A binder for this site had to solve a problem of mixed chemistry. The target, the C-terminal ligand-binding domain-containing protein of a Streptomyces TetR/AcrR family transcriptional regulator, presented helices on which leucine, methionine and aromatic side chains lay among acidic ones. Covering nonpolar surface is generally favorable, but taking water from a nearby carboxylate is costly unless it finds another partner.

Target sequence: MDPAEIDTGSLRGDFHAMAVREDDCSMEQDTALMRSLVMAVHNSPELLQEFREWLIEPEMAEINKVLQRAVERGEIRADNPAIEYVLHMMLGAFVARNLIDGLPPTQEFLLSYVNAVVLPALGA

Starting minibinder, 86 residues: MFFFKRRKKWKFVKKEILEDLADDDDEDGEEIEELVEKMDEELEDDDNEELKKEIYDAMEELIEKLAESGNIKLLIFAIKLYVVFV

A model of the two together, with the target as the first chain:
Amino acid sequence: MDPAEIDTGSLRGDFHAMAVREDDCSMEQDTALMRSLVMAVHNSPELLQEFREWLIEPEMAEINKVLQRAVERGEIRADNPAIEYVLHMMLGAFVARNLIDGLPPTQEFLLSYVNAVVLPALGA
Amino acid sequence: MFFFKRRKKWKFVKKEILEDLADDDDEDGEEIEELVEKMDEELEDDDNEELKKEIYDAMEELIEKLAESGNIKLLIFAIKLYVVFV
């Protein structure tokens, strides 16, 4: 089993583990890199294809594993419309934090966001 | 930012990039090779916060430079490095 795999036995536990995978210092630097990548992708359809193939699609696949386990456990409804937007919510908050608040995202911010927005949207 | 690390692909990505750049004496290609060497060192000993910061700073600067020059191939390498390192 890959020790980096997130599977805590609950949806809340899995999302909390996702929120704290990076320390705050690394997260700040990651945010700067992501902004630069997003700017570069904006200018090139070829780069967008690579960005989606290498970053987005694999991330979606892992999130879907977390969500399907939660559906099987009865924690969320299989037809909840929020399921398809989880990555949009998580990535959007990560990228937009600096623009909205003037601060880098942190573990505390992501935990609060998961609890206040993402989990409730999923009915959990 | 990504919540699922993919470090197990590091050796594959490193090999692909270094083999592609092996006969390239272009300055930007050399910068990518230097970045890969630093990443390789940091991945063996991840207690070096100064090296980690240096890597992130260099990667950010390189991405911005390559985006301005329109160097798509090297930007694709930067995307792959981001995925497997960050």

All structures and binding outcomes here were predicted by computation, and none was measured. Each design was made by substituting binder residues in the incumbent, the best design so far, and was compared with it.

## Design 1: positions 3, 79 and 82

The first design combined Phe3 to Tyr, Ile79 to Glu and Tyr82 to Gln. In the binder's N-terminal loop, Phe3 had lain against target Met18 and Met90. In helix 4, Ile79 had touched target Phe51, while Tyr82 had hydrogen-bonded to target Asp30 and contacted Leu33, Met34, Leu37 and Leu55.

With these substitutions in place, the binder was predicted to fall far short of the incumbent. No reliable pose emerged. Placing a carboxylate beside a phenyl ring and removing a well-connected tyrosine were both plausible costs.

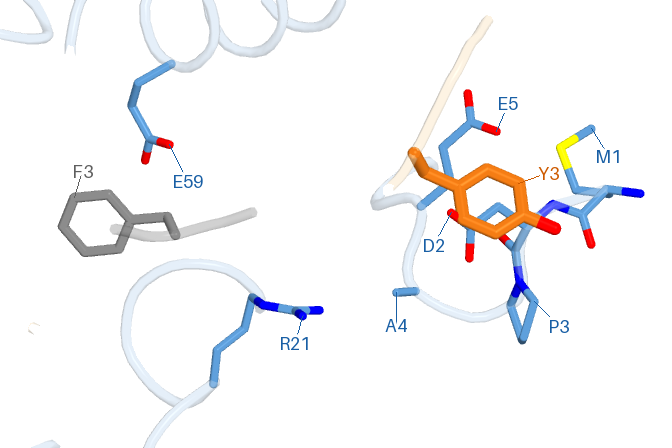
Phe3 to Tyr, overlaid on the earlier pose, with the old side chain gray, the new one orange and target residues, including Pro3, Arg21 and Glu59, blue. Each close-up shows one of several predicted models, with close polar atoms joined by dashes; the text follows the consensus of the predictions, so the two can differ.

## Design 2: position 63

Ile63 to Val shortened a helix 3 side chain that had rested on target Ser36 and Leu37. The calculation suggested essentially unchanged binding, and the incumbent stayed. Valine reached both residues too, so the extra carbon seemed dispensable.

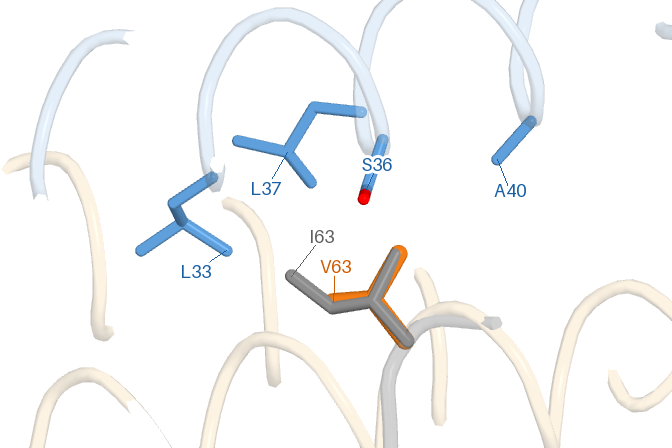
Ile63 to Val beside target Leu33, Ser36, Leu37 and Ala40.

## Design 3: positions 4, 63 and 72

Phe4 to Arg came with Ile63 to Asp and Ile72 to Leu. Phe4 had nestled among target Ile6, Met18, Glu59, Glu62, Ile63 and Val66. The binder's Ile63 had met target Ser36 and Leu37, and its Ile72, in helix 4, target Glu46 and Leu47.

Here the substitutions sharply lowered predicted binding. The binder could not be placed with confidence, perhaps because two largely nonpolar contacts had each received a charge.

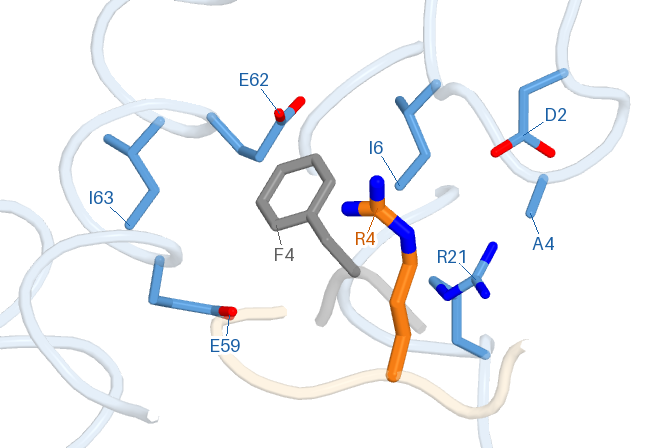
Phe4 to Arg, overlaid on the earlier pose, near target Ile6, Glu59, Glu62 and Ile63.

## Design 4: position 53

Lys53 to Ser replaced a helix 3 residue that had leaned on target Gln29. The substitution left predicted binding about the same and was not kept. Serine hydrogen-bonded to Gln29 through backbone and side chain, but binder Phe2 lost target Met34 and Ile56, which may have offset any gain.

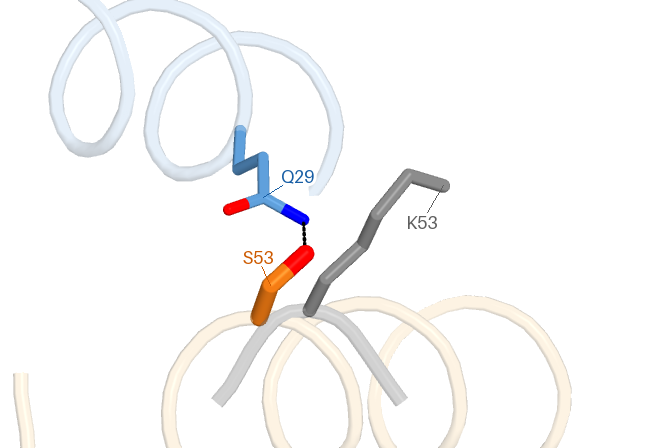
Lys53 to Ser beside target Gln29.

## Design 5: positions 6, 60 and 64

This design joined Arg6 to Ala, Glu60 to Arg and Glu64 to Met. Arg6 had formed a salt bridge with target Glu59 and a hydrogen bond to the backbone of target Pro58. In helix 3, Glu60 had only grazed the target, while Glu64 had hydrogen-bonded to target Ser36.

The predicted binding outlook was likely negative. Arg60 paired with target Asp30 and Met64 covered target Ala32 and Leu33, but the old polar links vanished and binder Tyr56 lost target Gln29 and Leu33. The new contacts apparently did not repay those losses.

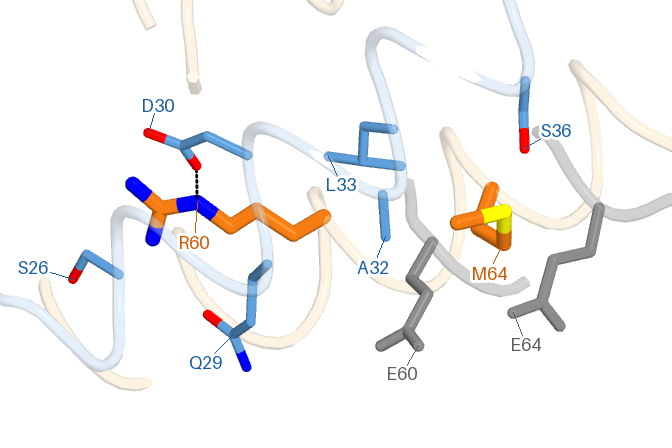
Glu60 to Arg and Glu64 to Met near target Asp30, Ala32, Leu33 and Ser36, with the old binder overlaid on the new pose.

## Design 6: positions 56, 60 and 80

Tyr56 to Asn accompanied Glu60 to Ser and Lys80 to Tyr. Tyr56 had covered target Gln29 and Leu33, Glu60 had been peripheral, and Lys80 had lain against target Trp54.

The variant was predicted to bind much worse. Tyr80 kept Trp54 and hydrogen-bonded to target Glu50, but Asn56 no longer reached Leu33, and binder Glu64 and Tyr82 lost their hydrogen bonds to the target. Helix 3 may have been less well seated.

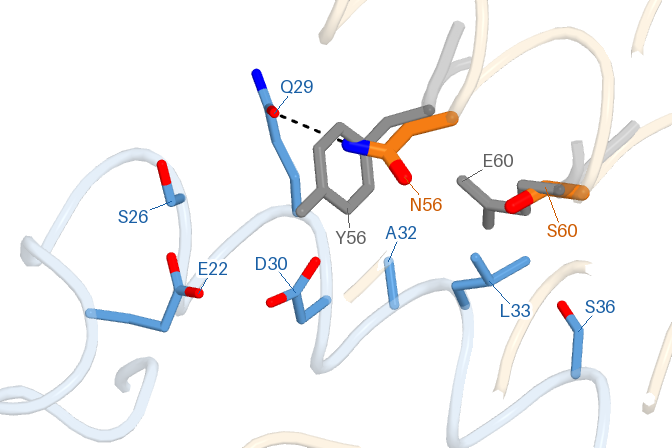
Tyr56 to Asn and Glu60 to Ser near target Gln29, Leu33 and Ser36.

## Design 7: positions 1, 53 and 72

Met1 to Leu was combined with Lys53 to Ser and Ile72 to Val. Binder Met1 had touched target Asp30 and Phe94; Lys53, target Gln29; and Ile72, target Glu46 and Leu47.

With all three in place, the modelled binder appeared to underperform the incumbent. Ser53 hydrogen-bonded to Gln29 and Val72 kept both neighbors, whereas Leu1 moved to target Leu55. Since the serine alone had been neutral, suspicion fell on the other two substitutions.

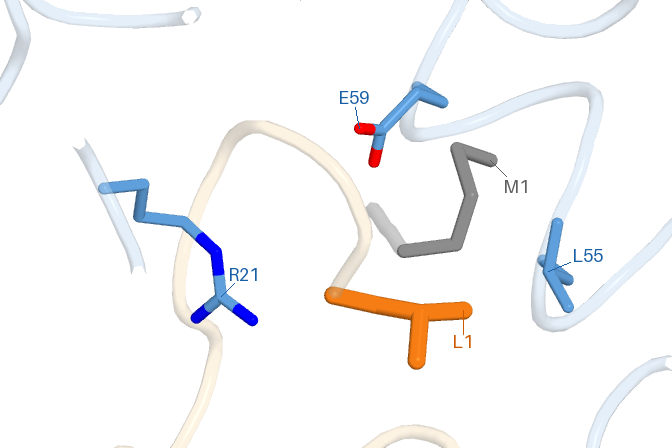
Met1 to Leu near target Arg21, Leu55 and Glu59, with the old binder overlaid on the new pose.

## Design 8: positions 3, 5 and 82

The substitutions were Phe3 to Val, Lys5 to Gln and Tyr82 to Leu. Phe3 had contacted target Met18 and Met90, Lys5 had lain along target Arg21, and Tyr82 had linked target Asp30 with the adjoining nonpolar patch.

Modelling suggested far poorer binding and gave no dependable arrangement of the complex. Valine and leucine preserved nonpolar character, so the missing ingredient may have been aromatic reach or the tyrosine hydroxyl.

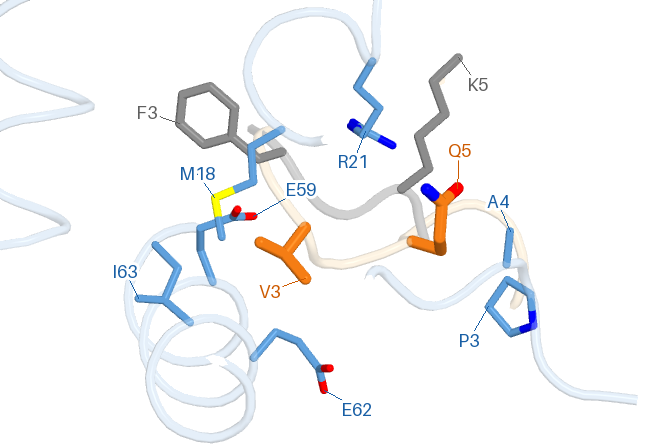
Phe3 to Val and Lys5 to Gln near target Met18, Arg21 and Glu59.

## Design 9: positions 6, 80 and 82

Arg6 to Lys, Lys80 to Arg and Tyr82 to Arg were tried together. The old residues had engaged, respectively, target Pro58 and Glu59, target Trp54, and target Asp30 with its nonpolar neighbors.

Here predicted binding dropped steeply, and the pose was uncertain. The first two substitutions conserved charge, making Arg82 the likeliest cause: although it could in principle pair with Asp30, it would also bring charge among leucines.

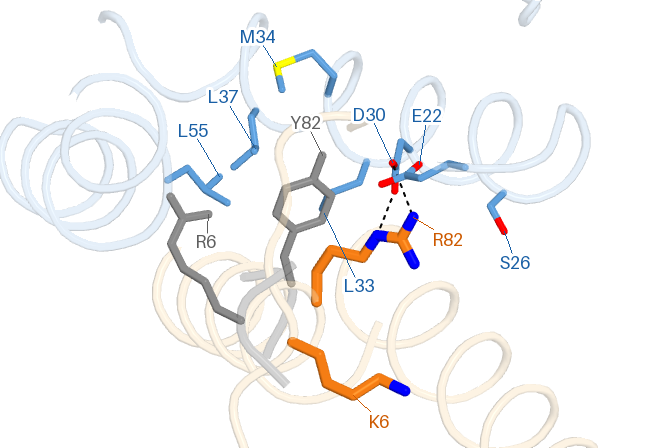
Tyr82 to Arg and Arg6 to Lys, with target Asp30, Leu33, Met34, Leu37 and Leu55.

## Design 10: position 3

Phe3 to Tyr, now alone, added a hydroxyl to the ring that had touched target Met18 and Met90. It left computed binding essentially unchanged and was not adopted. Tyr3 retained both methionines and hydrogen-bonded to the Met90 backbone. This tolerance pointed to the helix 4 substitutions as the probable trouble in design 1.

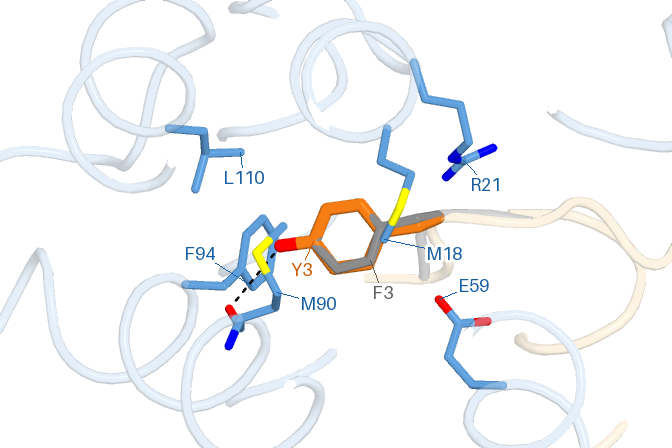
Phe3 to Tyr among target Met18, Glu59, Met90 and Phe94.

## Design 11: positions 3, 75 and 82

Phe3 to Met came with Leu75 to Phe and Tyr82 to Asp. Phe3 had met the two target methionines, Leu75 in helix 4 had touched target Leu47, and Tyr82 had hydrogen-bonded to target Asp30.

The computed outlook for binding was strongly negative. Met3 kept the methionines and Phe75 added target Leu37, Ala40 and Val41. Asp82, however, retained only target Leu33 from the nonpolar patch and sat close to the like charge of Asp30. Repulsion and lost packing probably outweighed the additions.

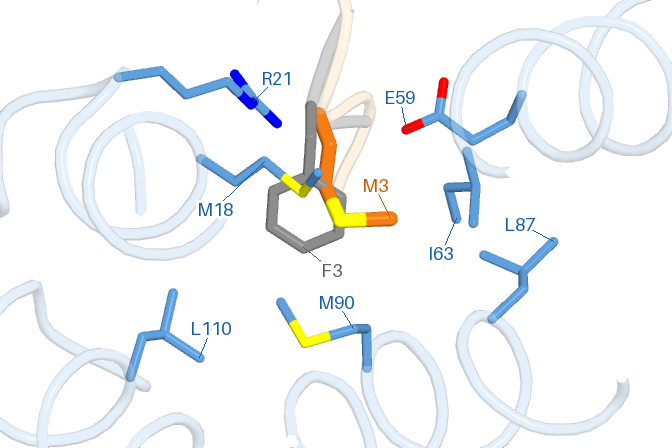
Phe3 to Met among target Met18, Arg21, Glu59, Ile63 and Met90.

## Design 12: position 63

Ile63 to Tyr changed the binder's contact with target Ser36 and Leu37. This variant was expected to bind far worse. Tyr63 kept only Leu37, and the hydrogen bonds from binder Glu64 to Ser36 and binder Arg6 to target Pro58 disappeared. Given that valine had been tolerated, the ring was probably too bulky for this spot.

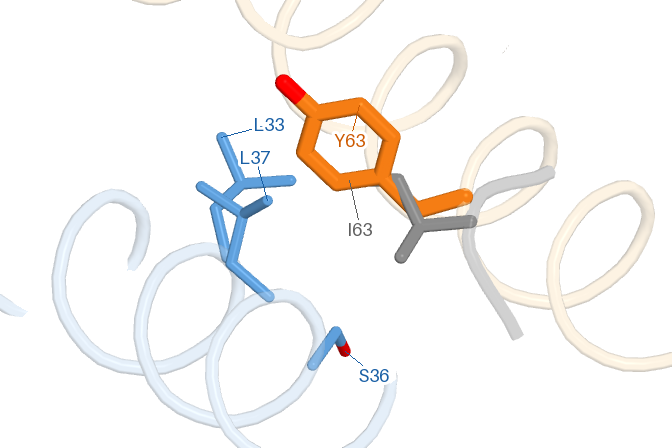
Ile63 to Tyr beside target Leu33, Ser36 and Leu37.

## Design 13: position 79

Ile79 to Leu moved the branch point of a side chain that had touched target Phe51. With leucine in place, the binder was predicted to match the incumbent, which was retained. Leu79 added target Leu37 and Glu50, while binder Ile72 lost target Leu47. Either aliphatic isomer seemed adequate.

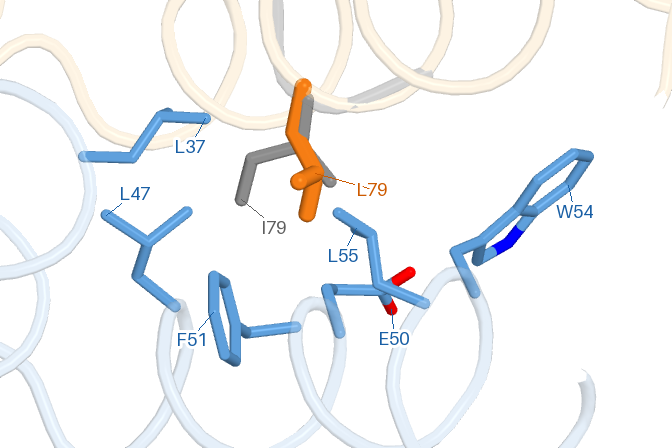
Ile79 to Leu among target Leu37, Glu50 and Phe51.

## Design 14: positions 2, 60 and 72

Phe2 to Tyr was joined by Glu60 to Ala and Ile72 to Asn. Phe2 had contacted target Met34, Leu55, Ile56 and Glu59, Glu60 had skimmed the surface, and Ile72 had rested on target Glu46 and Leu47.

The prediction suggested similar binding, so none was carried forward. Tyr2 kept most of its neighbors and made a backbone hydrogen bond to target Arg21. Asn72 hydrogen-bonded to Glu46 while still touching Leu47, implying that this partly polar site accepted either chemistry.

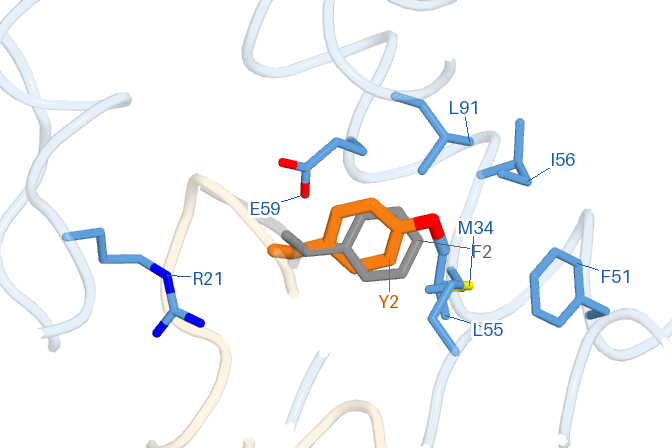
Phe2 to Tyr near target Arg21, Met34, Leu55 and Glu59.

## Design 15: positions 4, 83 and 86

Phe4 to Val was combined with Val83 to Ala and Val86 to Gln. Phe4 had occupied the patch containing target Ile6, Met18, Ile63 and Val66. Val83 in helix 4 had touched target Trp54 and Leu55, and the terminal Val86 target Asp30.

Here the substitutions raised predicted binding, and this design became the incumbent. Val4 lay against target Pro58, Glu59 and Glu62, Ala83 kept both partners, and Gln86 made only glancing contact. Binder Phe2 left target Met34 and Leu55 for Met18 and gained a backbone hydrogen bond to Glu59. The loop may have found a better fit, though no single substitution could be credited.

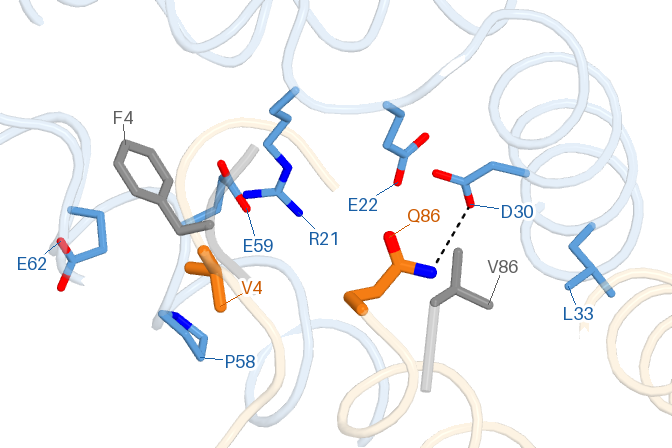
Phe4 to Val and Val86 to Gln, with target Asp30, Pro58, Glu59 and Glu62.

## Design 16: position 53

Lys53 to Ser was tried on the new incumbent, where the lysine still leaned on target Gln29. The substitution strengthened predicted binding and was carried forward. Serine again hydrogen-bonded to Gln29, and this time binder Asp57 did too. That extra partner, or the rearranged N-terminal loop, might explain why a previously neutral substitution now helped.

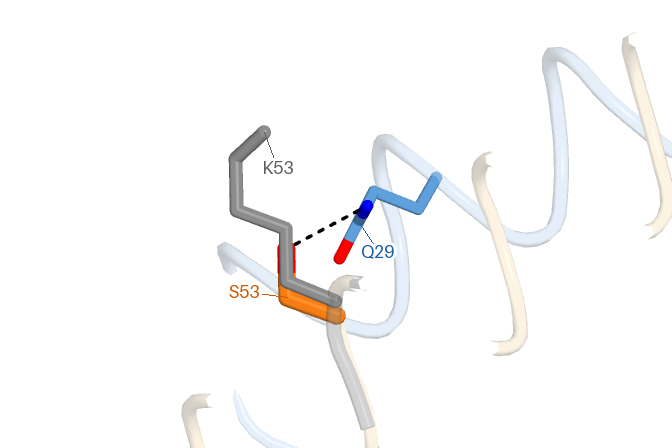
Lys53 to Ser facing target Gln29.

## Design 17: positions 6, 63 and 67

Arg6 to Asn accompanied Ile63 to Val and Ala67 to Asp. By now Arg6 had no consistent partner. Binder Ile63 had touched target Leu33, Ser36 and Leu37, and Ala67, farther along helix 3, target Ala40.

The predicted binding outlook was likely neutral, and the incumbent stood. Asn6 brushed target Trp54, Val63 gave up Leu33, and Asp67 kept Ala40. With its salt bridge already gone, Arg6 presumably had little left to lose.

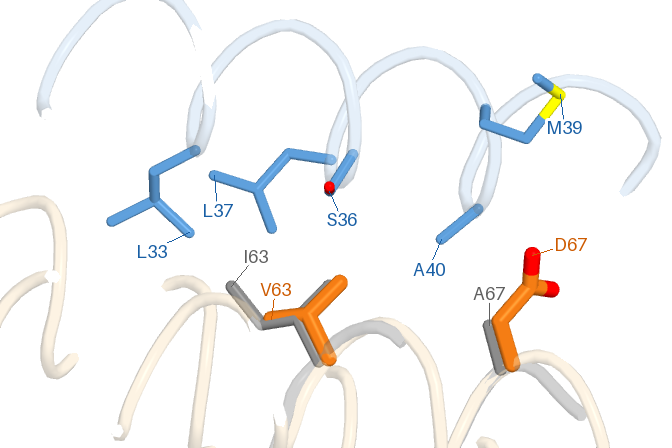
Ile63 to Val and Ala67 to Asp near target Leu33, Ser36, Leu37 and Ala40.

## Design 18: position 12

Phe12 to Tyr altered a helix 1 ring that had rested on target Trp54. The variant was predicted to bind about as well and was not kept. Tyr12 made no lasting contact, suggesting that this ring pairing had contributed little.

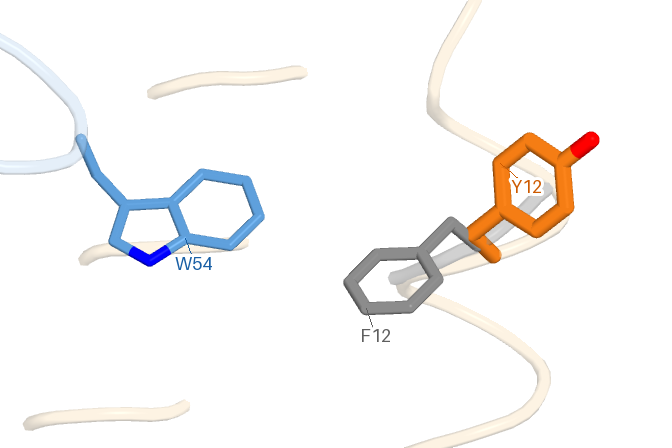
Phe12 to Tyr near target Trp54.

## Design 19: position 46

Asp46 to Glu lengthened a loop residue that had scarcely reached target Met1. With glutamate in place, the modelled binder appeared to match the incumbent and did not replace it. The contact remained marginal and the charge was the same, which probably explained the indifference.

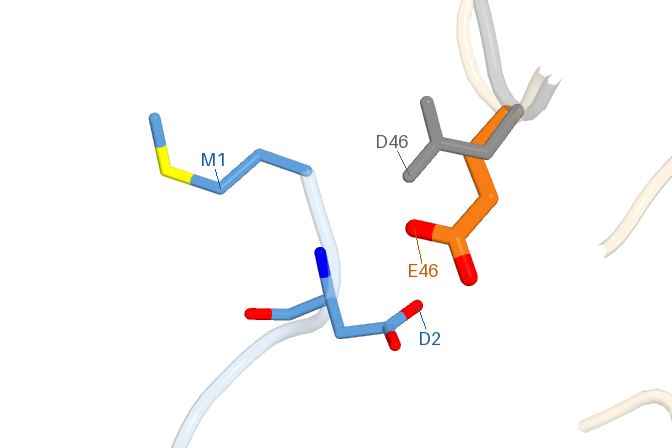
Asp46 to Glu near target Met1 and Asp2.

## The resulting binder

Design 16 was the best overall and was predicted to bind better than the start. It carried Phe4 to Val, Lys53 to Ser, Val83 to Ala and Val86 to Gln, and its interface was modelled with confidence.

Final sequence: MFFVKRRKKWKFVKKEILEDLADDDDEDGEEIEELVEKMDEELEDDDNEELKSEIYDAMEELIEKLAESGNIKLLIFAIKLYAVFQ

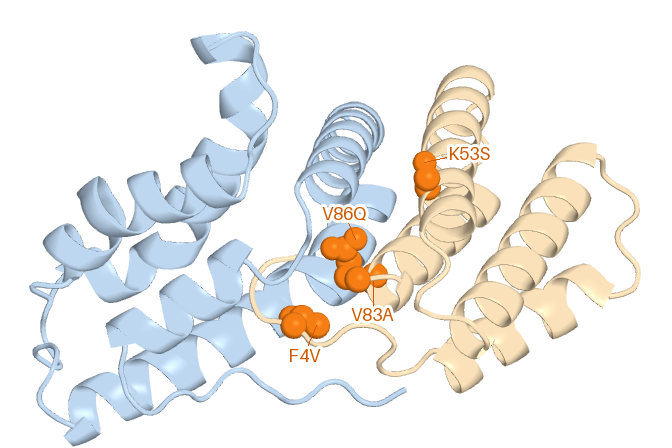
The final complex, with the target pale blue, the binder pale orange and side chains that differ from the start as orange spheres.

## What the predictions favored

In the binder's N-terminal loop, the predictions favored aromatic residues at positions 2 and 3, followed in the best design by a smaller valine. Phe2 lay among target Met18, Leu87, Met90, Leu91 and Phe94, while Phe3 took over much of the patch once held by Phe4. The backbones of all three residues hydrogen-bonded to target Glu59.

Along helix 3, they favored hydrogen-bonding groups around a nonpolar center. Ser53 and Asp57 engaged target Gln29, Tyr56 covered target Leu33, and position 63 suited a compact isoleucine or valine against target Ser36 and Leu37. Along helix 4, they favored isoleucine or leucine at 79 and tyrosine at 82, whose ring met nonpolar surface while it hydrogen-bonded to target Asp30. Alanine sufficed at 83. Every design lacking Tyr82 fared far worse, although each also carried other substitutions.

Binder positions 12, 46, 60, 67 and 72 each tolerated some change. The predictions argued against a bulky ring at 63 and, less directly, against replacing Tyr82, shortening Tyr56, or putting charge into the largely nonpolar contacts at 4, 63 and 79.